The target is the sulfurtransferase complex subunit TusB from Candidatus Lokiarchaeota archaeon.

Target sequence: MNEKNTIVYLYGFSTRRDDLLESLIKILNEQIQQKVNTSIILIQDGVIGTSQKSKIPLALEKLIKLPITIYAIIPDMQARGIDSIDLRNNIKAIDYEDLVDILVASPKIVSWV

Starting minibinder sequence: SIKEKVERLIKVLDSASVDEKDHEELRIRAQELLSAVESGASAEEIREARSAFKAAVVSILRELLQSGDAKSISEFEDFLILSVKILPAVEQ

Modelled complex:
């Protein structure tokens, strides 16, 4: 049986919108329980709060504790003054080429932008 | 089919607010990839065409994400989904 039961989320809304990100987290928790390989790519305002030097939004703190892979896009971090060296643990910095590679490898892509 | 996906991608691109140079580059690389697949080109030639197509996709993606315009963001999703579906279809 094909084990590529994988889904990638693109998240572009501000992480300071706790209600919206918490709604996604509920979906992610159900997918984790169903053993779906789940990852999320933070883009645009979704990179807010990913620096260790900033106060972490409540919902983002919950997100990084999930057993999922979390990426943040470097150009959007740079536009908001976030240095990759300061990224919180469990968040991986990626460029546009990495973004395309991740999306190509995933059989399902869901956009929250 | 890959031909239909390429045609849809070009239609999405025609309606998008992207630089003319990037638009033309993607069109060329998509047609080269399609031609290589349809003619039964070698695996190496298809890999090279796919790599060039991917580079053109990356350029458009960067442009659309940096624009911040609401219409460009909507076209970003359509473009992204179609591009991603073209890339793996070449490999199986």
């Amino acid at each position: 049986m094909n084990e590529k039961n994988t889904i990638v989320y693109l998240y572009g809304f501000s992480t300071r919108r706790d209600d919206l990100l918490e709604s996604l987290i509920k979906i992610l928790n159900e997918q984790i329980q169903q053993k779906v390989n789940t990852s999320i790519i933070l883009i645009q305002d979704g990179v807010i709060g990913t620096s260790q030097k900033s106060k972490i939004p409540l919902a983002l703190e919950k997100l990084i504790k999930l057993p999922i892979t979390i990426y943040a896009i470097i150009p959007d971090m740079q536009a908001r003054g976030i240095d990759s060296i300061d990224l919180r643990n469990n968040i991986k910095a990626i460029d546009y080429e990495d973004l395309v590679d991740i999306l190509v490898a995933s059989p399902k892509i869901v956009s929250w932008v | 089919s890959i031909k239909e996906k390429v045609e849809r991608l070009i239609k999405v691109l025609d309606s998008a607010s992207v630089d003319e140079k990037d638009h033309e580059e993607l069109r060329i690389r998509a047609q080269e990839l399609l031609s290589a697949v349809e003619s039964g080109a070698s695996a190496e030639e298809i890999r090279e065409a796919r790599s060039a197509f991917k580079a053109a996709v990356v350029s458009i993606l960067r442009e659309l994400l940096q624009s911040g315009d609401a219409k460009s963001i909507s076209e970003f999703e359509d473009f992204l989904i179609l591009s991603v579906k073209i890339l793996p279809a070449v490999e199986q």

Every structure and binding effect described here is predicted by computation rather than measured.

Q: What does the swap Leu61 to Arg, in the binder's third helix, do?

A: The mutant is predicted to bind more weakly. Leu61 rests against the target's Leu99, and with arginine there the model finds no reliable placement for the binder. A charge is probably hard to accommodate on this greasy surface. The starting design remains the running best.

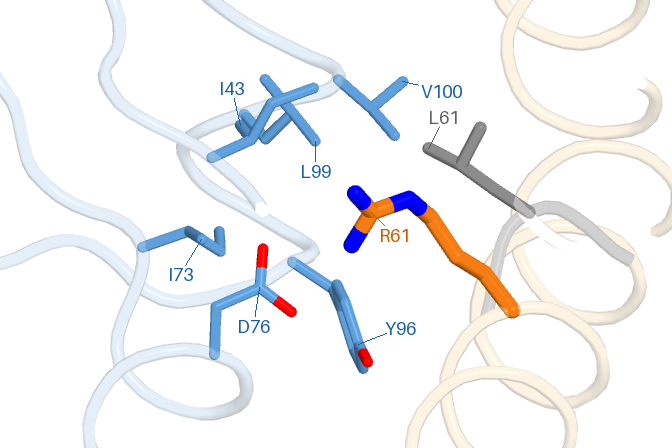
Leu61 to Arg near the target's Tyr96, Leu99 and Val100, with the old side chain gray, the new one orange and target residues blue. Each close-up shows one of several predicted models, with close polar atoms joined by dashes; the text follows the consensus of the predictions, so the two can differ.

Q: How does the binder respond to Arg62 to His and Leu65 to His, both in that helix?

A: The modelled interface improves, and both swaps enter the running best. His62 leans on the target's Tyr96, as the arginine did. Leu65 touched only that tyrosine, whereas His65 also packs against the target's Pro75 and Asp76 and hydrogen-bonds to Asp76, Tyr96 and the backbone of Pro75. A ring with polar nitrogens plausibly suits this partly polar patch, though neither swap is tested alone.

The binder also shifts. Its Leu61 and Phe76 reach Tyr96 and its Leu80 reaches Leu99, while its Glu77 stops packing on the target's Ser111.

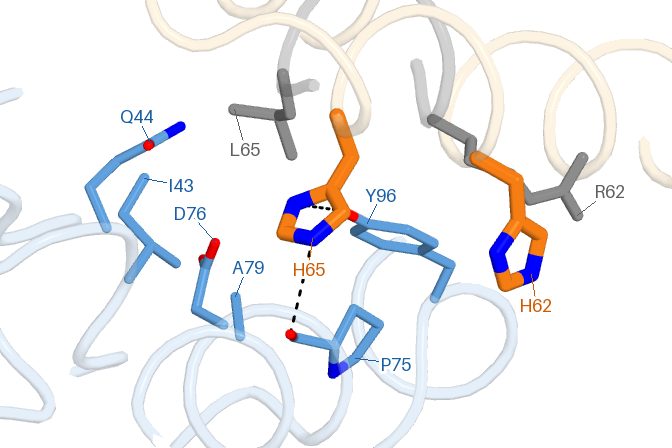
Arg62 to His and Leu65 to His near the target's Pro75, Asp76 and Tyr96.

Q: What about Leu61 to Gln together with Leu80 to Phe in the fourth helix?

A: This mutant ranks far worse and is set aside. The binder's Leu61 lay against the target's Tyr96, and its Leu80 against Leu99 and Leu103, but now no trustworthy binding arrangement emerges. Added polarity at 61, added bulk at 80, or both could be responsible.

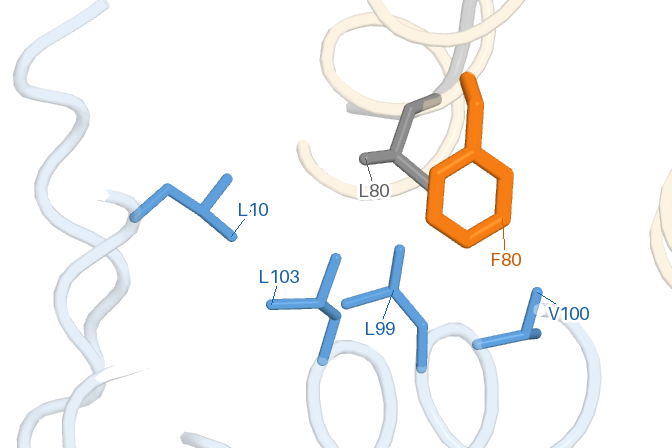
Leu80 to Phe among the target's Leu10, Leu99, Val100 and Leu103.

Q: How does Leu61 to Arg fare with the two histidines in place?

A: It is predicted to be strongly deleterious, so leucine stays. The swap replaces a nonpolar partner of the target's Tyr96 with a long, charged one, and the docking again becomes uncertain. Arginine seems unsuited to this spot in either background.

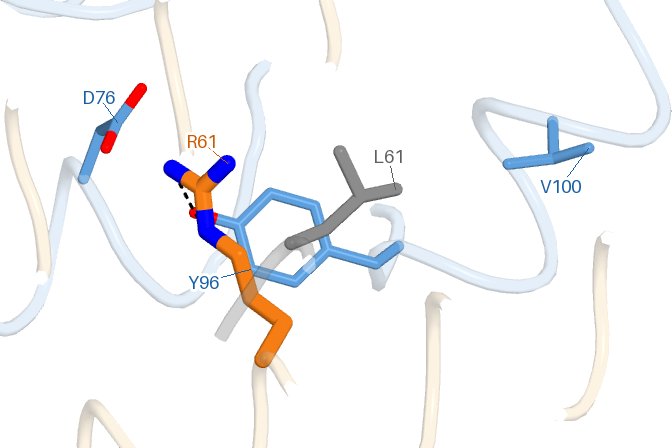
Leu61 to Arg beside the target's Asp76, Tyr96 and Val100.

Q: What follows from Lys54 to Thr and His65 to Ile, both in the third helix?

A: Predicted binding is much weaker, and neither swap is kept. Lys54 packed on the target's Val100 and formed a salt bridge with Asp101, which short, neutral threonine cannot do. Isoleucine's side chain likewise cannot supply the hydrogen bonds of His65. Either loss might explain why the model cannot place this mutant with confidence.

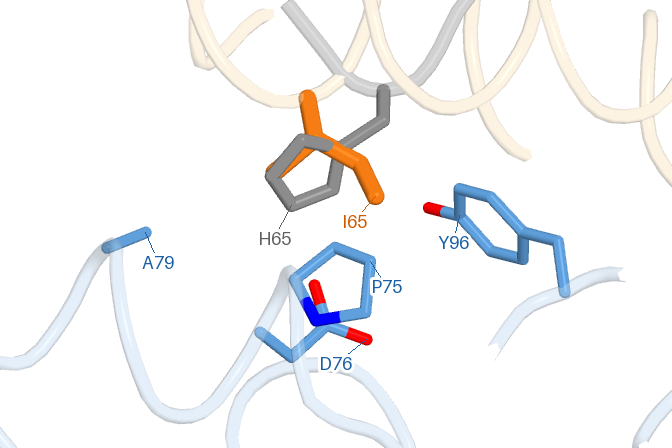
His65 to Ile, laid onto the earlier design's pose, near the target's Pro75, Asp76 and Tyr96.

Q: Suppose Lys54 to Pro comes with the fourth-helix swaps Ile73 to Glu and Ile81 to Val?

A: The mutant ranks far worse, has no dependable pose and is dropped. Ile73 only brushed the target's Gln44, and Ile81 its Leu10 and Ile109. Proline removes the charge that paired with the target's Asp101 and tends to disrupt helices, making it a likely but unproven culprit.

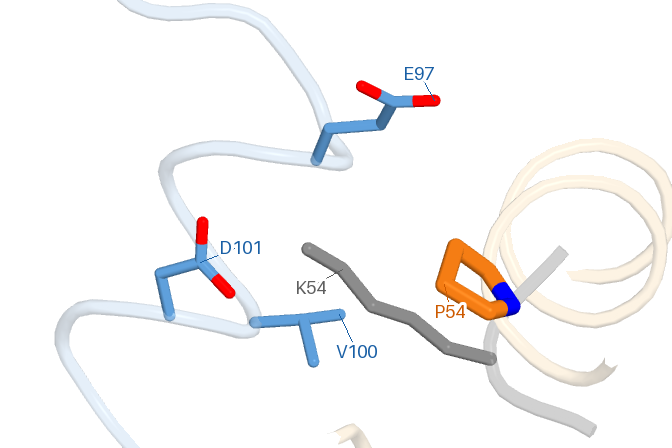
Lys54 to Pro, laid onto the earlier design's pose, by the target's Glu97, Val100 and Asp101.

Q: What comes of combining Arg50 to Glu, Leu61 to Asn and Pro88 to Glu?

A: The modelled interface deteriorates, leaving the running best unchanged. Arg50 grazed the target's Val104 and Pro88 packed against it, but neither glutamate keeps a steady contact. The binder docks differently, with Asn61 hydrogen-bonding to the backbone of the target's Arg80 where leucine had packed on Tyr96. The new bond apparently does not repay the lost nonpolar packing.

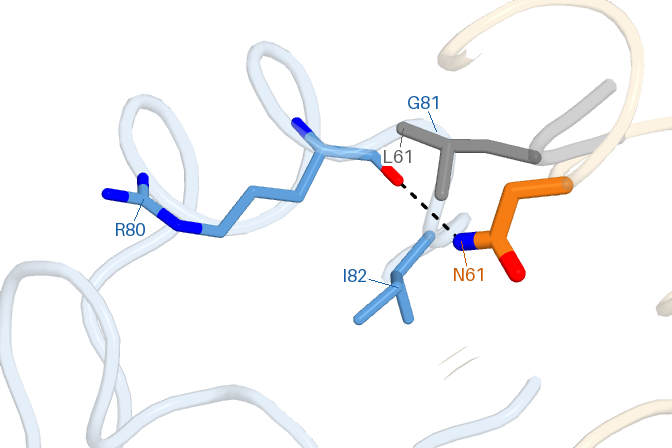
Leu61 to Asn, with the old binder laid onto the new pose, near the target's Arg80, Gly81 and Ile82.

Q: Does Glu75 to Gln, in the binder's fourth helix, make a difference?

A: This mutant is predicted to bind better and becomes the running best. The swap removes a negative charge, but neither side chain touches the target consistently, so the contacts do not explain the gain.

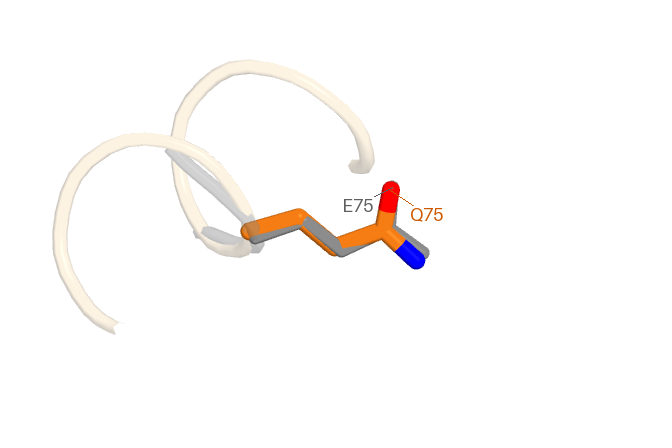
Glu75 to Gln, with no target residue close enough to be drawn.

Q: What happens with Leu61 to Met?

A: The model predicts much weaker binding, and leucine is retained. Methionine keeps the contact with the target's Tyr96 and even adds Val100. Elsewhere, however, the binder's Glu77 loses a hydrogen bond to the target's Ser111, and its Pro88 comes off Val104. Leucine's branched shape may seat the helices in a way that a nonpolar character alone cannot.

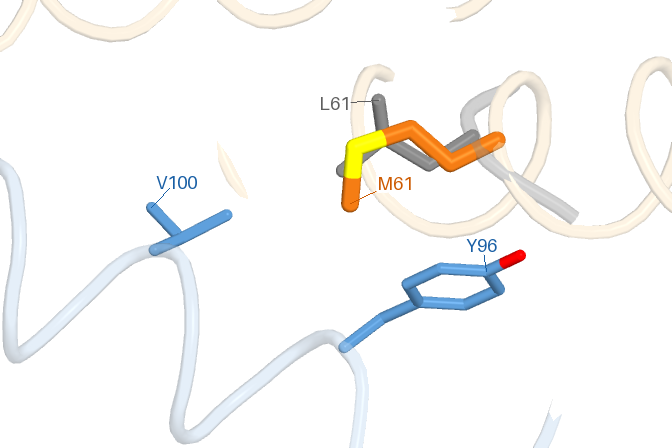
Leu61 to Met against the target's Tyr96 and Val100.

Q: How do His62 to Glu and Phe76 to Asn, on neighboring binder helices, work out?

A: The pair is predicted to bind worse and is not adopted. Both original rings lay against the target's Tyr96. Glu62 still does, but the small, polar Asn76 has no lasting contact. Losing aromatic packing around the tyrosine is a plausible cause, though the two swaps cannot be separated.

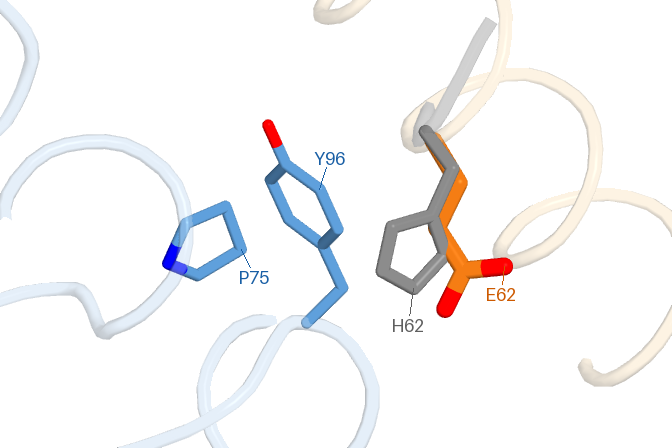
His62 to Glu near the target's Pro75 and Tyr96.

Q: What is the effect of Arg8 to Glu in the first helix, along with Ile73 to Arg?

A: Together they are predicted to be beneficial, and both join the running best. Binder position 8 makes no steady contact before or after, and Arg73 only skims the target's Gln44, as isoleucine did. These contacts offer no clear reason for the improvement.

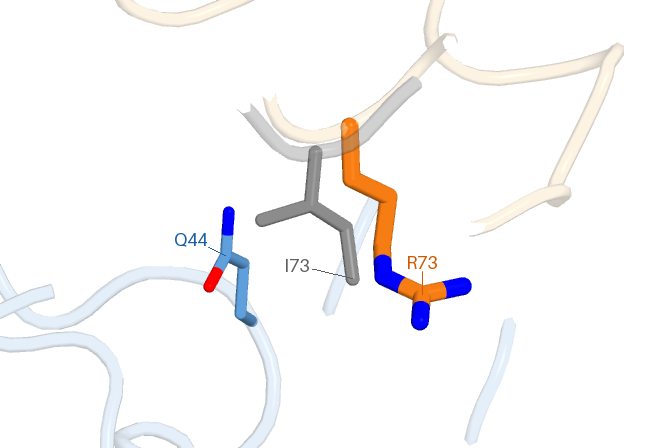
Ile73 to Arg beside the target's Gln44.

Q: What if the fourth helix takes Leu80 to Tyr and Ile81 to Ala?

A: The mutant ranks far worse and is discarded, with no convincing pose. Leu80 fitted against the target's Leu99 and Leu103, and Ile81 by now packed on Ile109. Tyrosine may crowd this nonpolar patch, as phenylalanine might have earlier, while alanine may leave a gap.

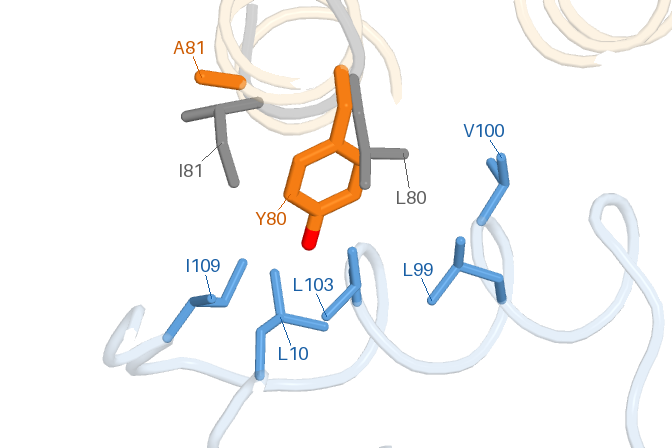
Leu80 to Tyr and Ile81 to Ala, laid onto the earlier design's pose, near the target's Leu99, Leu103 and Ile109.

Q: And the adjacent swaps Phe76 to Ala and Glu77 to Ile?

A: The modelled interface deteriorates sharply, so the running best stands. Alanine gives up the packing that Phe76 made on the target's Tyr96. Ile77 keeps glutamate's contact with the target's Val113 but cannot make its hydrogen bond to Ser111. This mutant alone cannot show which loss matters more.

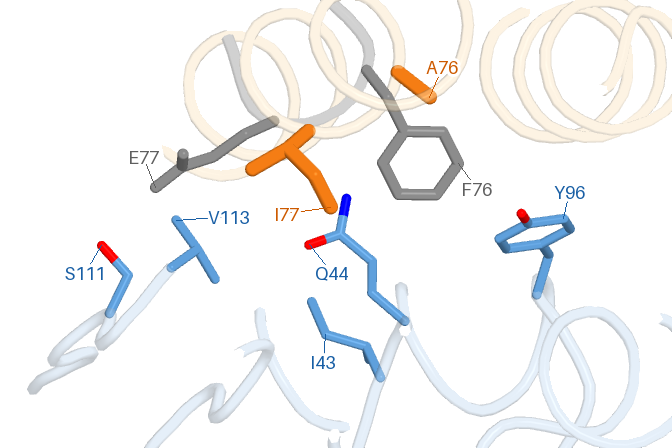
Phe76 to Ala and Glu77 to Ile near the target's Tyr96, Ser111 and Val113.

Q: Where does Leu87 to Met, farther along the fourth helix, lead?

A: The mutant is predicted to bind more tightly and takes over as the running best. Leucine packed only on the target's Val104, while the longer, more flexible methionine covers Val100 too. That broader nonpolar contact seems to outweigh the loss of the hydrogen bond from the binder's His65 to Tyr96.

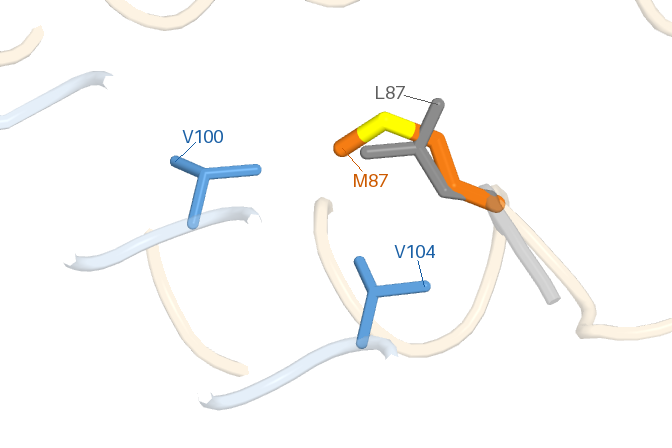
Leu87 to Met against the target's Val100 and Val104.

Q: How does the third helix take Arg50 to Met and Leu61 to Trp?

A: Much weaker binding is predicted, and both swaps are dropped. Arg50 had only a glancing contact with the target's Val104, whereas Leu61 packed on Tyr96. The mutant's placement is uncertain, perhaps because tryptophan is too large for a site that seems to prefer leucine's shape.

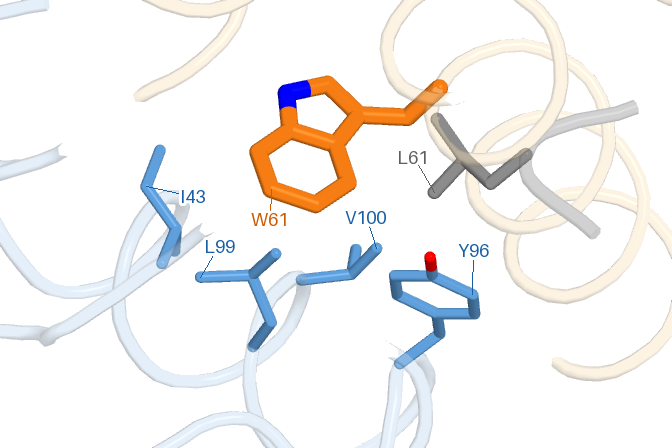
Leu61 to Trp among the target's Ile43, Tyr96, Leu99 and Val100.

Q: What results from Gln31 to Arg in the second helix, with Glu77 to Ile and Pro88 to Ala?

A: This mutant ranks better, and all three swaps are carried forward. Position 31 has no steady contact either way. Ala88 lightly touches the target's Val104, which proline no longer held, and alanine generally suits helices better. Ile77 again keeps the target's Val113 and forgoes the bond to Ser111. No single swap can be credited, but since isoleucine is tolerated here, removing Phe76 was probably the costly part of their earlier pairing.

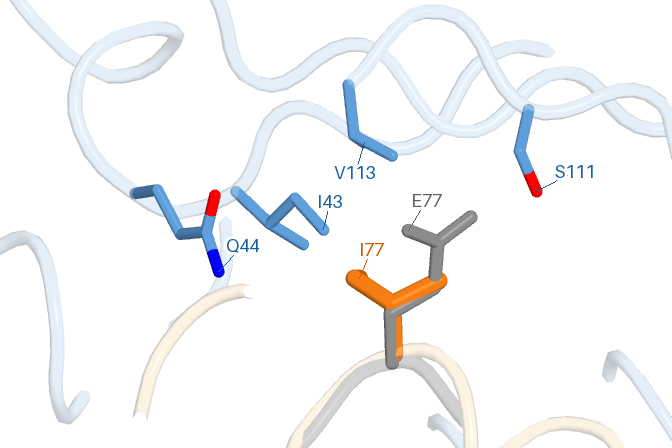
Glu77 to Ile near the target's Ser111 and Val113.

That mutant is the best overall, ranking far better than the starting design, with a confidently predicted interface.

Final sequence: SIKEKVEELIKVLDSASVDEKDHEELRIRARELLSAVESGASAEEIREARSAFKAAVVSILHELHQSGDAKSRSQFIDFLILSVKIMAAVEQ

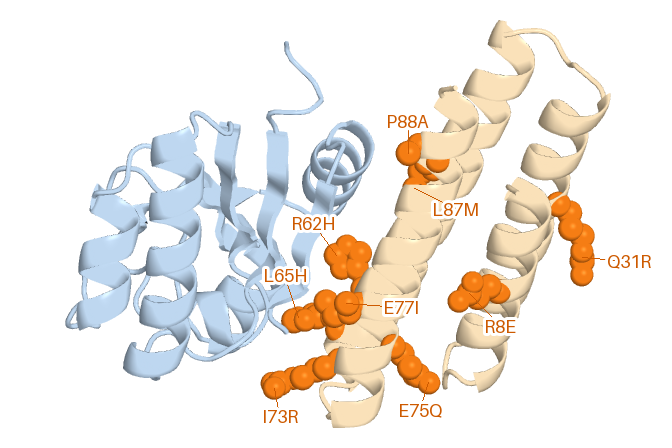
The final complex, with the target pale blue, the binder pale orange and side chains that differ from the start as orange spheres.

The predictions favor a binder that surrounds the target's Tyr96, using Val58, Leu61, His62 and Phe76. Leucine looks especially important at 61, where every charged, polar, longer or bulkier replacement tried ranks worse. The target's nonpolar stretch of Leu99, Val100, Leu103 and Val104 suits aliphatic side chains and methionine, supplied by the binder's Leu80, Val84 and Met87, while Ile77 covers the target's Val113.

Polar contacts border this core. The binder's Lys54 pairs with Asp101, and His65 hydrogen-bonds to the target's Asp76 and the backbone of Pro75. In the final model, the binder's Arg73 makes a backbone hydrogen bond with Gln44 and a salt bridge with Asp45, although it lies near the like-charged Arg80 of the target.

Above all, the predictions discourage replacing the binder's Leu61. On evidence from combined swaps only, they also argue against aromatic rings at binder position 80, small side chains at 76, and giving up Lys54 or His65.